Nanobody edits against a Myb/SANT-like protein

The target was putative alcohol dehydrogenase transcription factor Myb/SANT-like-containing protein 1 from Pleocyemata, possibly a single domain of it.

Target sequence: MSVPPSATDQGNVHWSREETMVLIELYRQHPCLWNVKVDMYRDRDKRAAALRQITEDMNRSGTTVTTSDVKRKIESLRNQHRRELRKMQK

Starting nanobody (VHH), numbered sequentially along the chain: EVQLVESGGGLVQPGGSLRLSCAASGGDTGFHYAGWFRQAPGKEREFVAAINWDGDQIAYADSVKGRFTISADNSKNTAYLQMNSLKPEDTAVYYCAKQNPDFDYDWGQGTLVTVSS

Structure prediction before any mutation:
């Protein structure tokens, strides 16, 4: 059973664990978004197309998200991941 | 809107060292991905070093491997480039870049590094 957005999610979508895992896998399939060895710094169109493709794929899997929702969730996951890695560096 | 300010450039003799800083302010200041690029006179801007949100994914251009070290301190919203064993071909304007939440890049205005005897 899906849970409707809470009052704190005014315009934001809630991500289930399953939806989050699907997003992570889709994100990994687009190296232009995360791999520093790919020449992605100069190709804005390729990054934009990757984000649109992720959004389409999420929605094919039964989720209802926009590209803005996808960007926001990826940003949140990257922040969480970076905090864990900083602990290991210190 | 985020602002990136580079500092630490200057004139140094071959074999010398410099440490560049890139301080972020005024917007999303977290370092999800930080990079350094450089542009020598009459040449295109080229990649120097980057660190991504995986934390242990660091890349260097072959020309600087073993001499330059990239790091970041998110508590200070600052990225660093330690440059050792500098050569005249390292002379360039050095730019930092930071990926923003729209997966585009914000750039600093650059800091000049001149390596000359």
């Amino acid at each position: 059973m899906s849970v409707p957005p809470s009052a704190t999610d005014q315009g934001n979508v809630h991500w289930s664990r399953e939806e989050t895992m699907v997003l992570i896998e889709l994100y990994r399939q687009h190296p232009c978004l995360w791999n520093v060895k790919v020449d992605m710094y100069r190709d804005r169109d390729k990054r934009a197309a990757a984000l649109r493709q992720i959004t389409e794929d999420m929605n094919r899997s039964g989720t209802t998200v926009t590209t803005s929702d996808v960007k926001r969730k990826i940003e949140s996951l990257r922040n969480q991941h970076r905090r864990e890695l900083r602990k290991m560096q210190k | 809107e985020v602002q990136l300010v580079e500092s630490g450039g200057g004139l140094v003799q071959p074999g010398g060292s410099l440490r560049l800083s890139c301080a972020a302010s005024g917007g999303d200041t977290g370092f999800h991905y930080a990079g350094w690029f450089r542009q020598a006179p009459g040449k295109e801007r080229e990649f120097v070093a980057a660190i991504n949100w995986d934390g242990d994914q660091i890349a260097y251009a072959d020309s600087v491997k073993g001499r330059f070290t990239i790091s970041a301190d998110n508590s200070k919203n600052t990225a660093y480039l330690q440059m050792n064993s500098l050569k005249p071909e390292d002379t360039a304007v050095y730019y930092c870049a930071k990926q923003n939440p729209d997966f585009d890049y914000d750039w600093g205005q650059g800091t000049l590094v001149t390596v000359s005897s």

All structures and binding effects described here were predicted by computation, and none was measured.

Round 1. Changing the binder's tyrosine 105 to tryptophan, in CDR3, weakened predicted binding. The tyrosine had rested against target Tyr41 and Arg47, whereas the variant could not be placed reliably on the target. The larger indole may have fitted poorly in this setting, and the starting design remained the current lead.

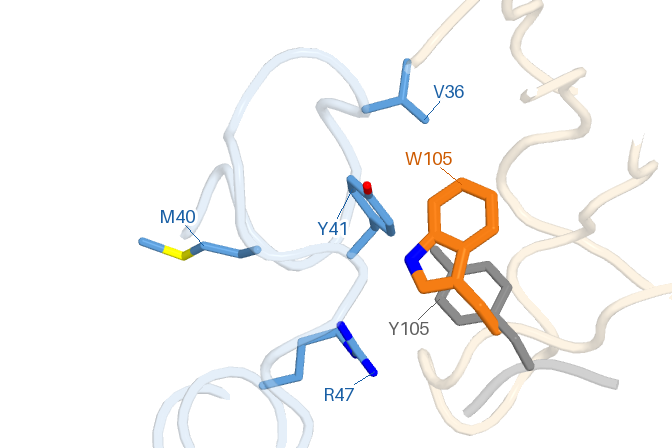
Tyrosine 105 to tryptophan near target Met40, Tyr41 and Arg47, with the old side chain gray, the new one orange and target residues blue. The close-ups each come from a single predicted structure, whose polar contacts are dashed; the text follows the consensus of the predictions, so the two can differ.

Round 2. Three binder edits, tyrosine 33 to phenylalanine, alanine 59 to leucine and tyrosine 105 to glutamine, together gave weaker predicted binding. Tyr33 in CDR1 had touched target Val36, Ala59 in CDR2 had met Val36 and Lys37, and Tyr105 had lain against Tyr41 and Arg47. No dependable model of the complex emerged. Crowding at 59 and loss of the ring at 105 were both plausible causes, and the edits were discarded.

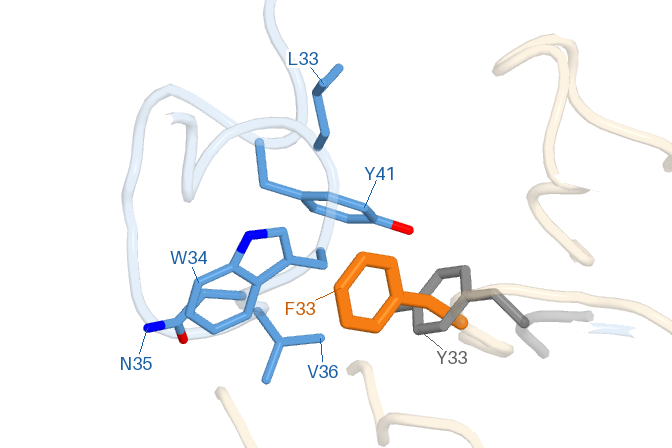
Tyrosine 33 to phenylalanine, with target Trp34, Val36 and Tyr41.

Round 3. With binder glycine 30 changed to valine and aspartate 102 to threonine, predicted binding was weaker. Gly30 in CDR1 had only grazed target Arg82, but Asp102 in CDR3 had formed a salt bridge with Lys71, which neutral threonine could not reproduce. That loss offered a possible explanation, although the variant's placement was uncertain and the valine may have contributed. Neither edit was kept.

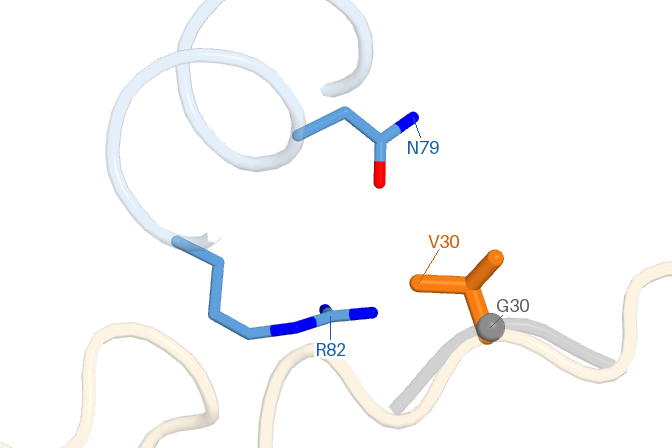
Glycine 30 to valine, overlaid on the earlier design's pose, with target Asn79 and Arg82.

Round 4. The binder edits asparagine 52 to proline, aspartate 104 to proline and tyrosine 105 to aspartate lowered predicted binding. Asn52 in CDR2 had brushed target Val36, Asp104 had formed salt bridges with Arg44 and Arg47, and Tyr105 had supplied aromatic packing beside them. Proline carries no charge and restricts the backbone, so it may have disturbed both pairing and loop shape. The variant had no well-defined pose and was set aside.

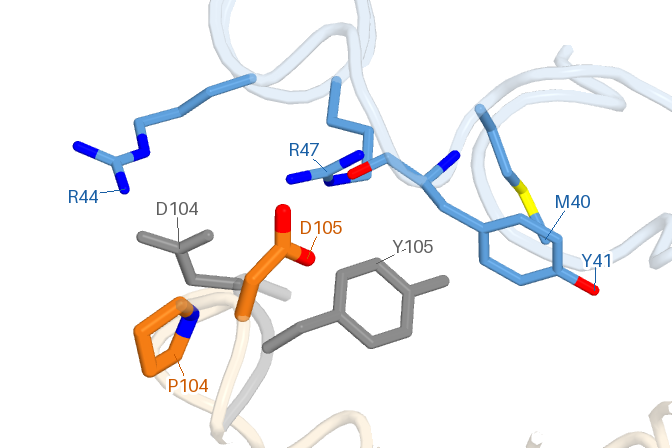
Aspartate 104 to proline and tyrosine 105 to aspartate, overlaid on the earlier design's pose, with target Tyr41, Arg44 and Arg47.

Round 5. Binder tyrosine 105 to aspartate, made alone, also left predicted binding weaker than the current lead's. An acid near target Arg47 might seem complementary, but the edit removed the ring that had covered both that arginine and Tyr41. Although no trustworthy pose was available, the result suggested that charge could not substitute for packing here. Tyrosine stayed.

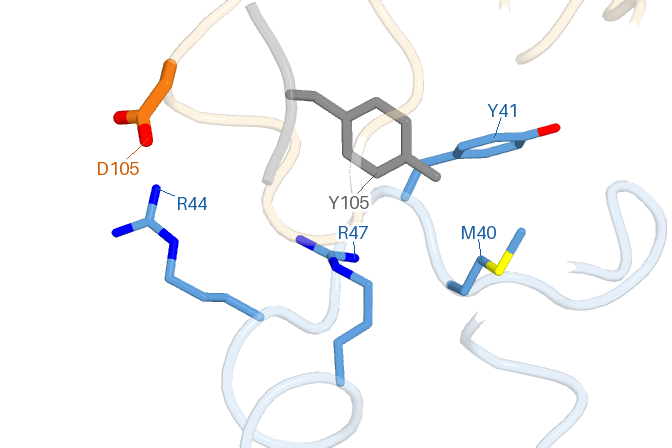
Tyrosine 105 to aspartate, overlaid on the earlier design's pose, with target Tyr41, Arg44 and Arg47.

Round 6. Replacing binder phenylalanine 103 with serine made predicted binding weaker. This CDR3 ring had nestled among target Leu33, Leu51, Ile74, Lys71 and Arg78, while its backbone hydrogen-bonded to Arg47. A small polar serine would probably leave that largely hydrophobic pocket unfilled. The variant found no convincing position on the target, and phenylalanine was retained.

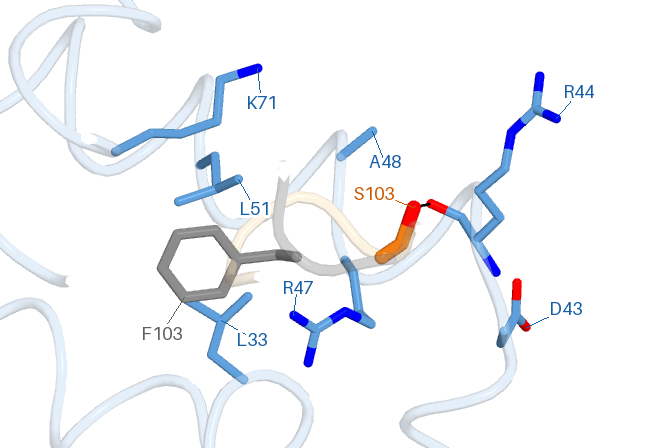
Phenylalanine 103 to serine, with target Leu33, Arg47, Leu51 and Lys71.

Round 7. Binder aspartate 54 to glutamate, aspartate 102 to phenylalanine and phenylalanine 103 to tyrosine jointly reduced predicted binding. Asp54 in CDR2 had made only glancing contact with target His81 and Leu85. The other edits removed the charge paired with Lys71 and added a hydroxyl to the ring in the hydrophobic pocket. Either could have been costly, but the modelled complex was too uncertain to tell, and all three were dropped.

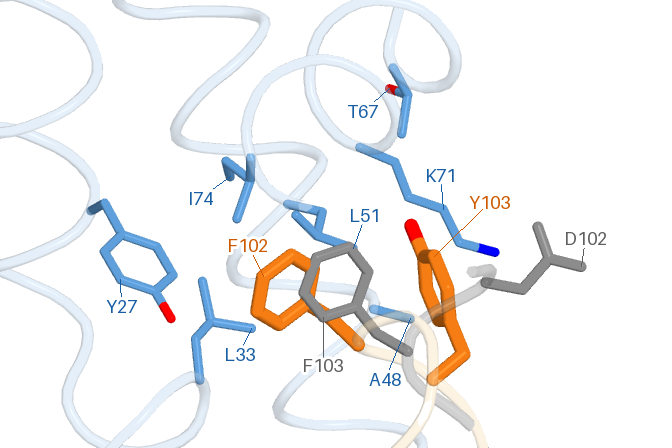
Aspartate 102 to phenylalanine and phenylalanine 103 to tyrosine, with target Leu33, Leu51, Lys71 and Ile74.

Round 8. In the binder's CDR1, phenylalanine 31 to tyrosine and histidine 32 to phenylalanine produced weaker predicted binding. Phe31 had lacked consistent target contact, while His32 had hydrogen-bonded to target Glu75, Asn79 and Arg82 and leaned on Arg78. A nonpolar ring may have suited this polar helix face poorly, although the paired edits and an unresolved pose left the cause open. The current lead stood.

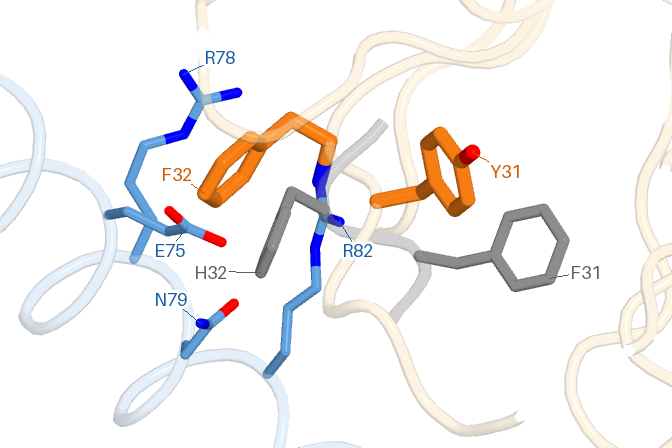
Phenylalanine 31 to tyrosine and histidine 32 to phenylalanine, with target Glu75, Arg78, Asn79 and Arg82.

Round 9. After binder tyrosine 33 was changed to proline and tryptophan 53 to threonine, predicted binding was about the same. Proline kept the contact with target Val36, whereas threonine, in CDR2, lost the tryptophan's packing on Arg78. Binder His32 also stopped packing against Asn79 and Arg82, and Tyr105 against Tyr41. The contacts did not explain why these losses were tolerated, but neither large ring appeared essential. The pair was not adopted.

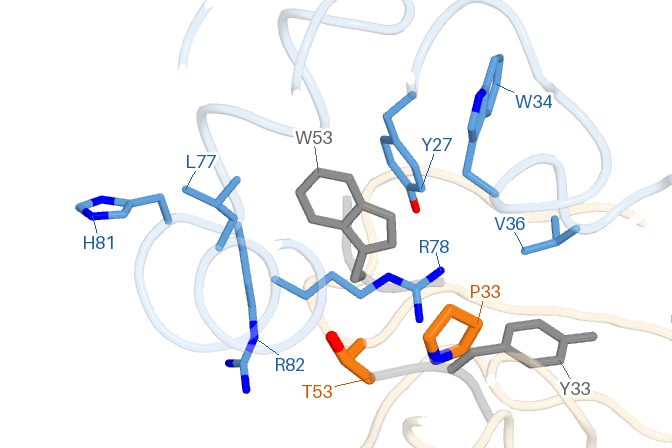
Tyrosine 33 to proline and tryptophan 53 to threonine, with target Trp34, Val36 and Arg78.

Round 10. Binder histidine 32 to asparagine left predicted binding essentially unchanged. The hydrogen bonds to target Glu75, Asn79 and Arg82 disappeared, leaving only packing on Arg78. In the binder's framework, Phe47 shifted from target Tyr41 to Lys37, and Trp107 picked up Tyr41. The histidine's hydrogen bonds therefore seemed dispensable, perhaps because water could satisfy those polar partners or the new packing compensated. The current lead kept histidine.

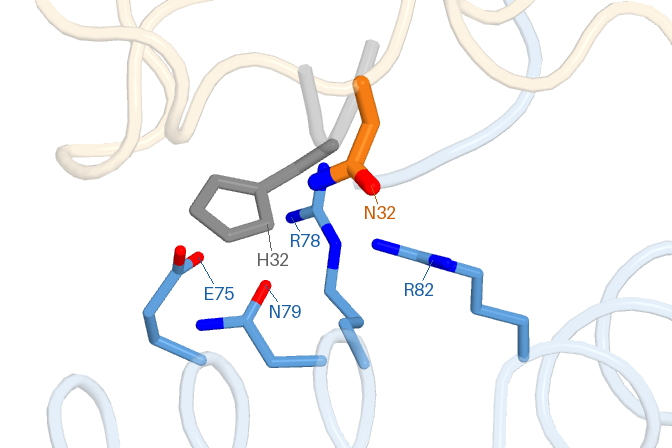
Histidine 32 to asparagine, with target Glu75, Arg78, Asn79 and Arg82.

Round 11. Changing binder tyrosine 33 to leucine strengthened predicted binding. Tyrosine had touched only target Val36, whereas leucine reached both Val36 and Trp34, although binder His32 no longer packed on Arg82. A compact, branched hydrophobic side chain probably matched this target loop better than the long phenol did. The variant became the current lead.

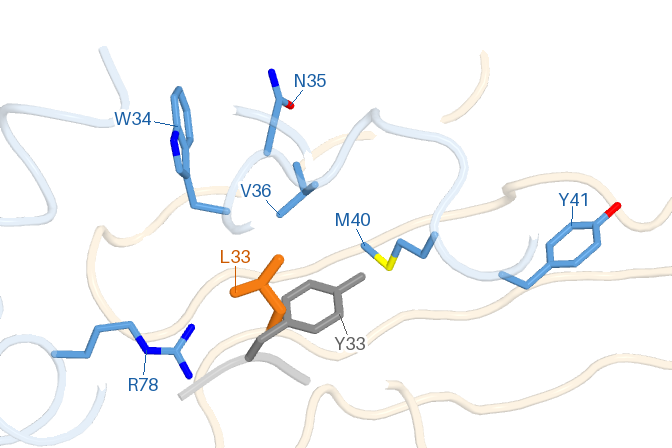
Tyrosine 33 to leucine, with target Trp34, Val36 and Met40.

Round 12. Binder alanine 50 to leucine, combined with alanine 59 to tyrosine, made predicted binding much weaker. Both CDR2 alanines had sat against target Val36, with Ala59 also meeting Lys37. Their methyl groups may have allowed a close approach that bulkier side chains obstructed. No credible pose was obtained, and the effects of the two edits could not be separated. Both alanines stayed.

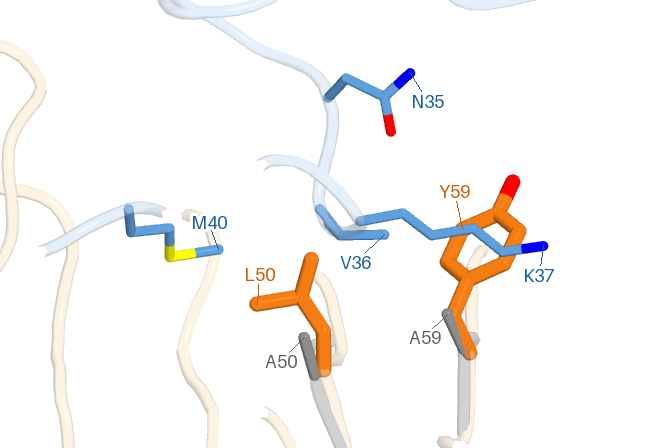
Alanine 50 to leucine and alanine 59 to tyrosine, overlaid on the earlier design's pose, with target Val36 and Lys37.

Round 13. Binder tyrosine 105 to tryptophan, now made alongside Leu33, gave weaker predicted binding. In the current lead, the tyrosine had packed on target Arg47; tryptophan packed on Tyr41 instead. Exchanging the arginine contact for an aromatic one apparently did not pay in this background, and the edit was not retained.

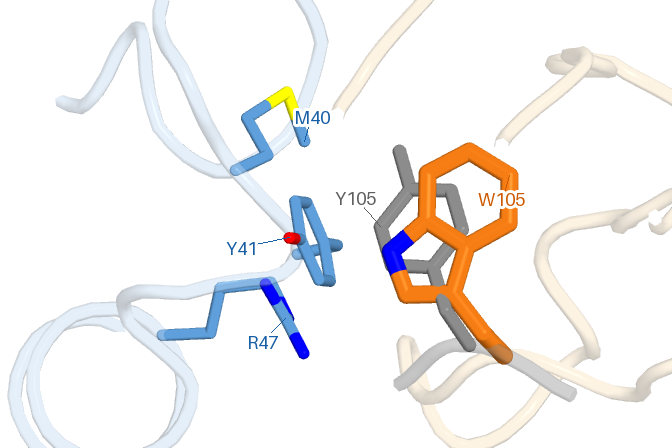
Tyrosine 105 to tryptophan, with target Met40, Tyr41 and Arg47.

Round 14. With the binder's CDR3 edited from asparagine 100 to leucine and tyrosine 105 to phenylalanine, predicted binding was far weaker. Asn100 had scarcely reached target Arg78, and Tyr105 had lain against Arg47. Both edits removed polar groups, but these modest contacts did not account for so large a decline, and the variant's binding position was undetermined. The current lead was unchanged.

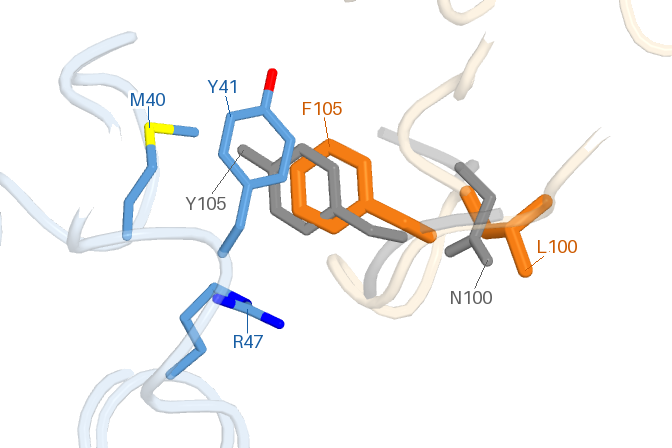
Asparagine 100 to leucine and tyrosine 105 to phenylalanine, with target Met40, Tyr41 and Arg47.

Round 15. Binder glycine 55 to leucine and aspartate 56 to glycine, both in CDR2, yielded stronger predicted binding. Gly55 had skimmed target Arg86 and Gln89. Leucine packed against Trp34, Leu85, Arg86, Met88 and Gln89, and its backbone hydrogen-bonded to Gln89. Gly56 gave up the aspartate's salt bridge with Arg86. Elsewhere, binder Leu33 traded Val36 for Met40, Asp54 gained packing on Arg78, and Glu75 packed with His32 rather than Pro101. The new hydrophobic surface plausibly outweighed the lost ion pair, perhaps helped by glycine's flexibility, though neither edit was tested alone. Both entered the current lead.

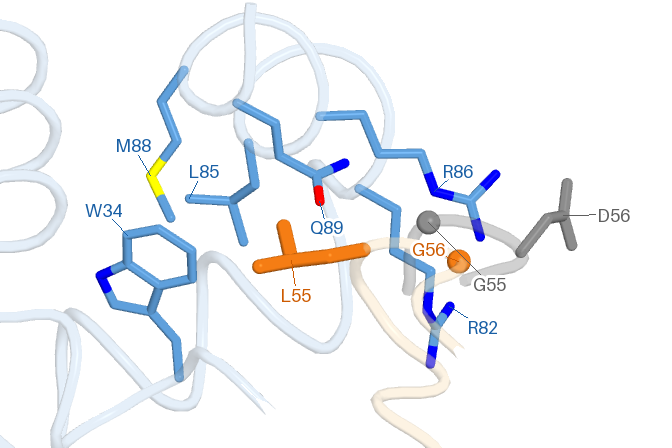
Glycine 55 to leucine and aspartate 56 to glycine, with target Trp34, Leu85, Arg86, Met88 and Gln89.

Round 16. Binder glycine 30 to arginine, proline 101 to arginine and tyrosine 105 to tryptophan together made predicted binding stronger. Gly30 had held no lasting contact, whereas Arg30 hydrogen-bonded to target Asn79, despite lying near the like-charged Arg82. Pro101 in CDR3 had only brushed Lys71, and Arg101 packed against the acidic Glu75. Tyr105 had by now contacted Met40, Tyr41 and Arg47; tryptophan kept the first two and added a hydrogen bond to the Met40 backbone. Because tryptophan alone had been unfavorable in earlier backgrounds, the gain may have come from the arginines or from the altered context. All three edits were carried forward.

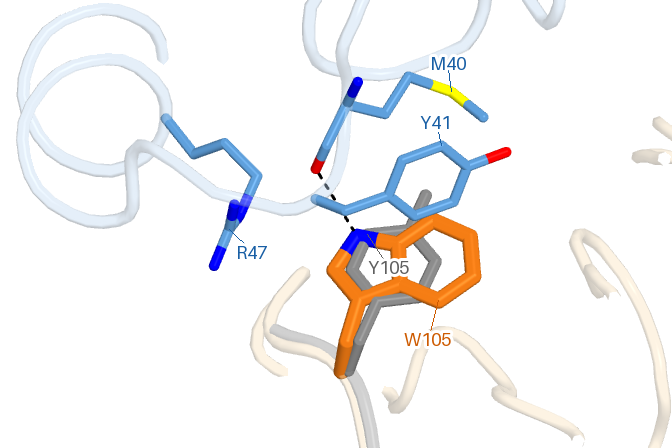
Tyrosine 105 to tryptophan, with target Met40, Tyr41 and Arg47.

The round 16 variant was the best design overall, carrying Arg30, Leu33, Leu55, Gly56, Arg101 and Trp105. Its predicted binding was much stronger than the starting design's, and its interface was modelled with moderate confidence.

Final sequence: EVQLVESGGGLVQPGGSLRLSCAASGGDTRFHLAGWFRQAPGKEREFVAAINWDLGQIAYADSVKGRFTISADNSKNTAYLQMNSLKPEDTAVYYCAKQNRDFDWDWGQGTLVTVSS

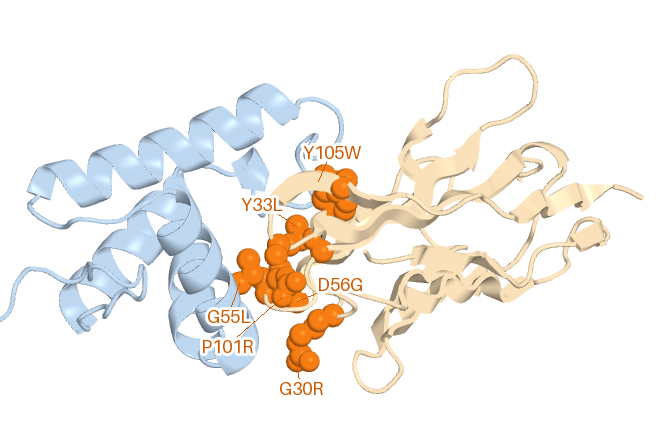
The whole final complex, with the target pale blue, the binder pale orange and side chains differing from the start as orange spheres.

Taken together, the predictions favored a hydrophobic ring at binder position 103, filling the pocket lined by target Leu33, Leu51 and Ile74. Flanking aspartates at 102 and 104 paired with target Lys71 and Arg47, although they were only replaced in combination with other edits. Leucines at binder 33 and 55 suited the surface around target Trp34, the latter with Gly56 beside it and extending toward Leu85 and Met88. Small residues at binder 50 and 59 accommodated target Val36, while framework Phe37 and Phe47 and an aromatic at 105 met target Tyr41, with tryptophan favored there only in combination. Along the target helix bearing Glu75 and Asn79, polar residues appeared suitable: histidine or asparagine at binder 32, and possibly arginines at 30 and 101.

The predictions argued against a small polar residue at binder 103, an acid at 105 and enlarging 50 and 59 together. More tentatively, they discouraged removing the charges at 102 and 104 or placing a nonpolar ring at 32.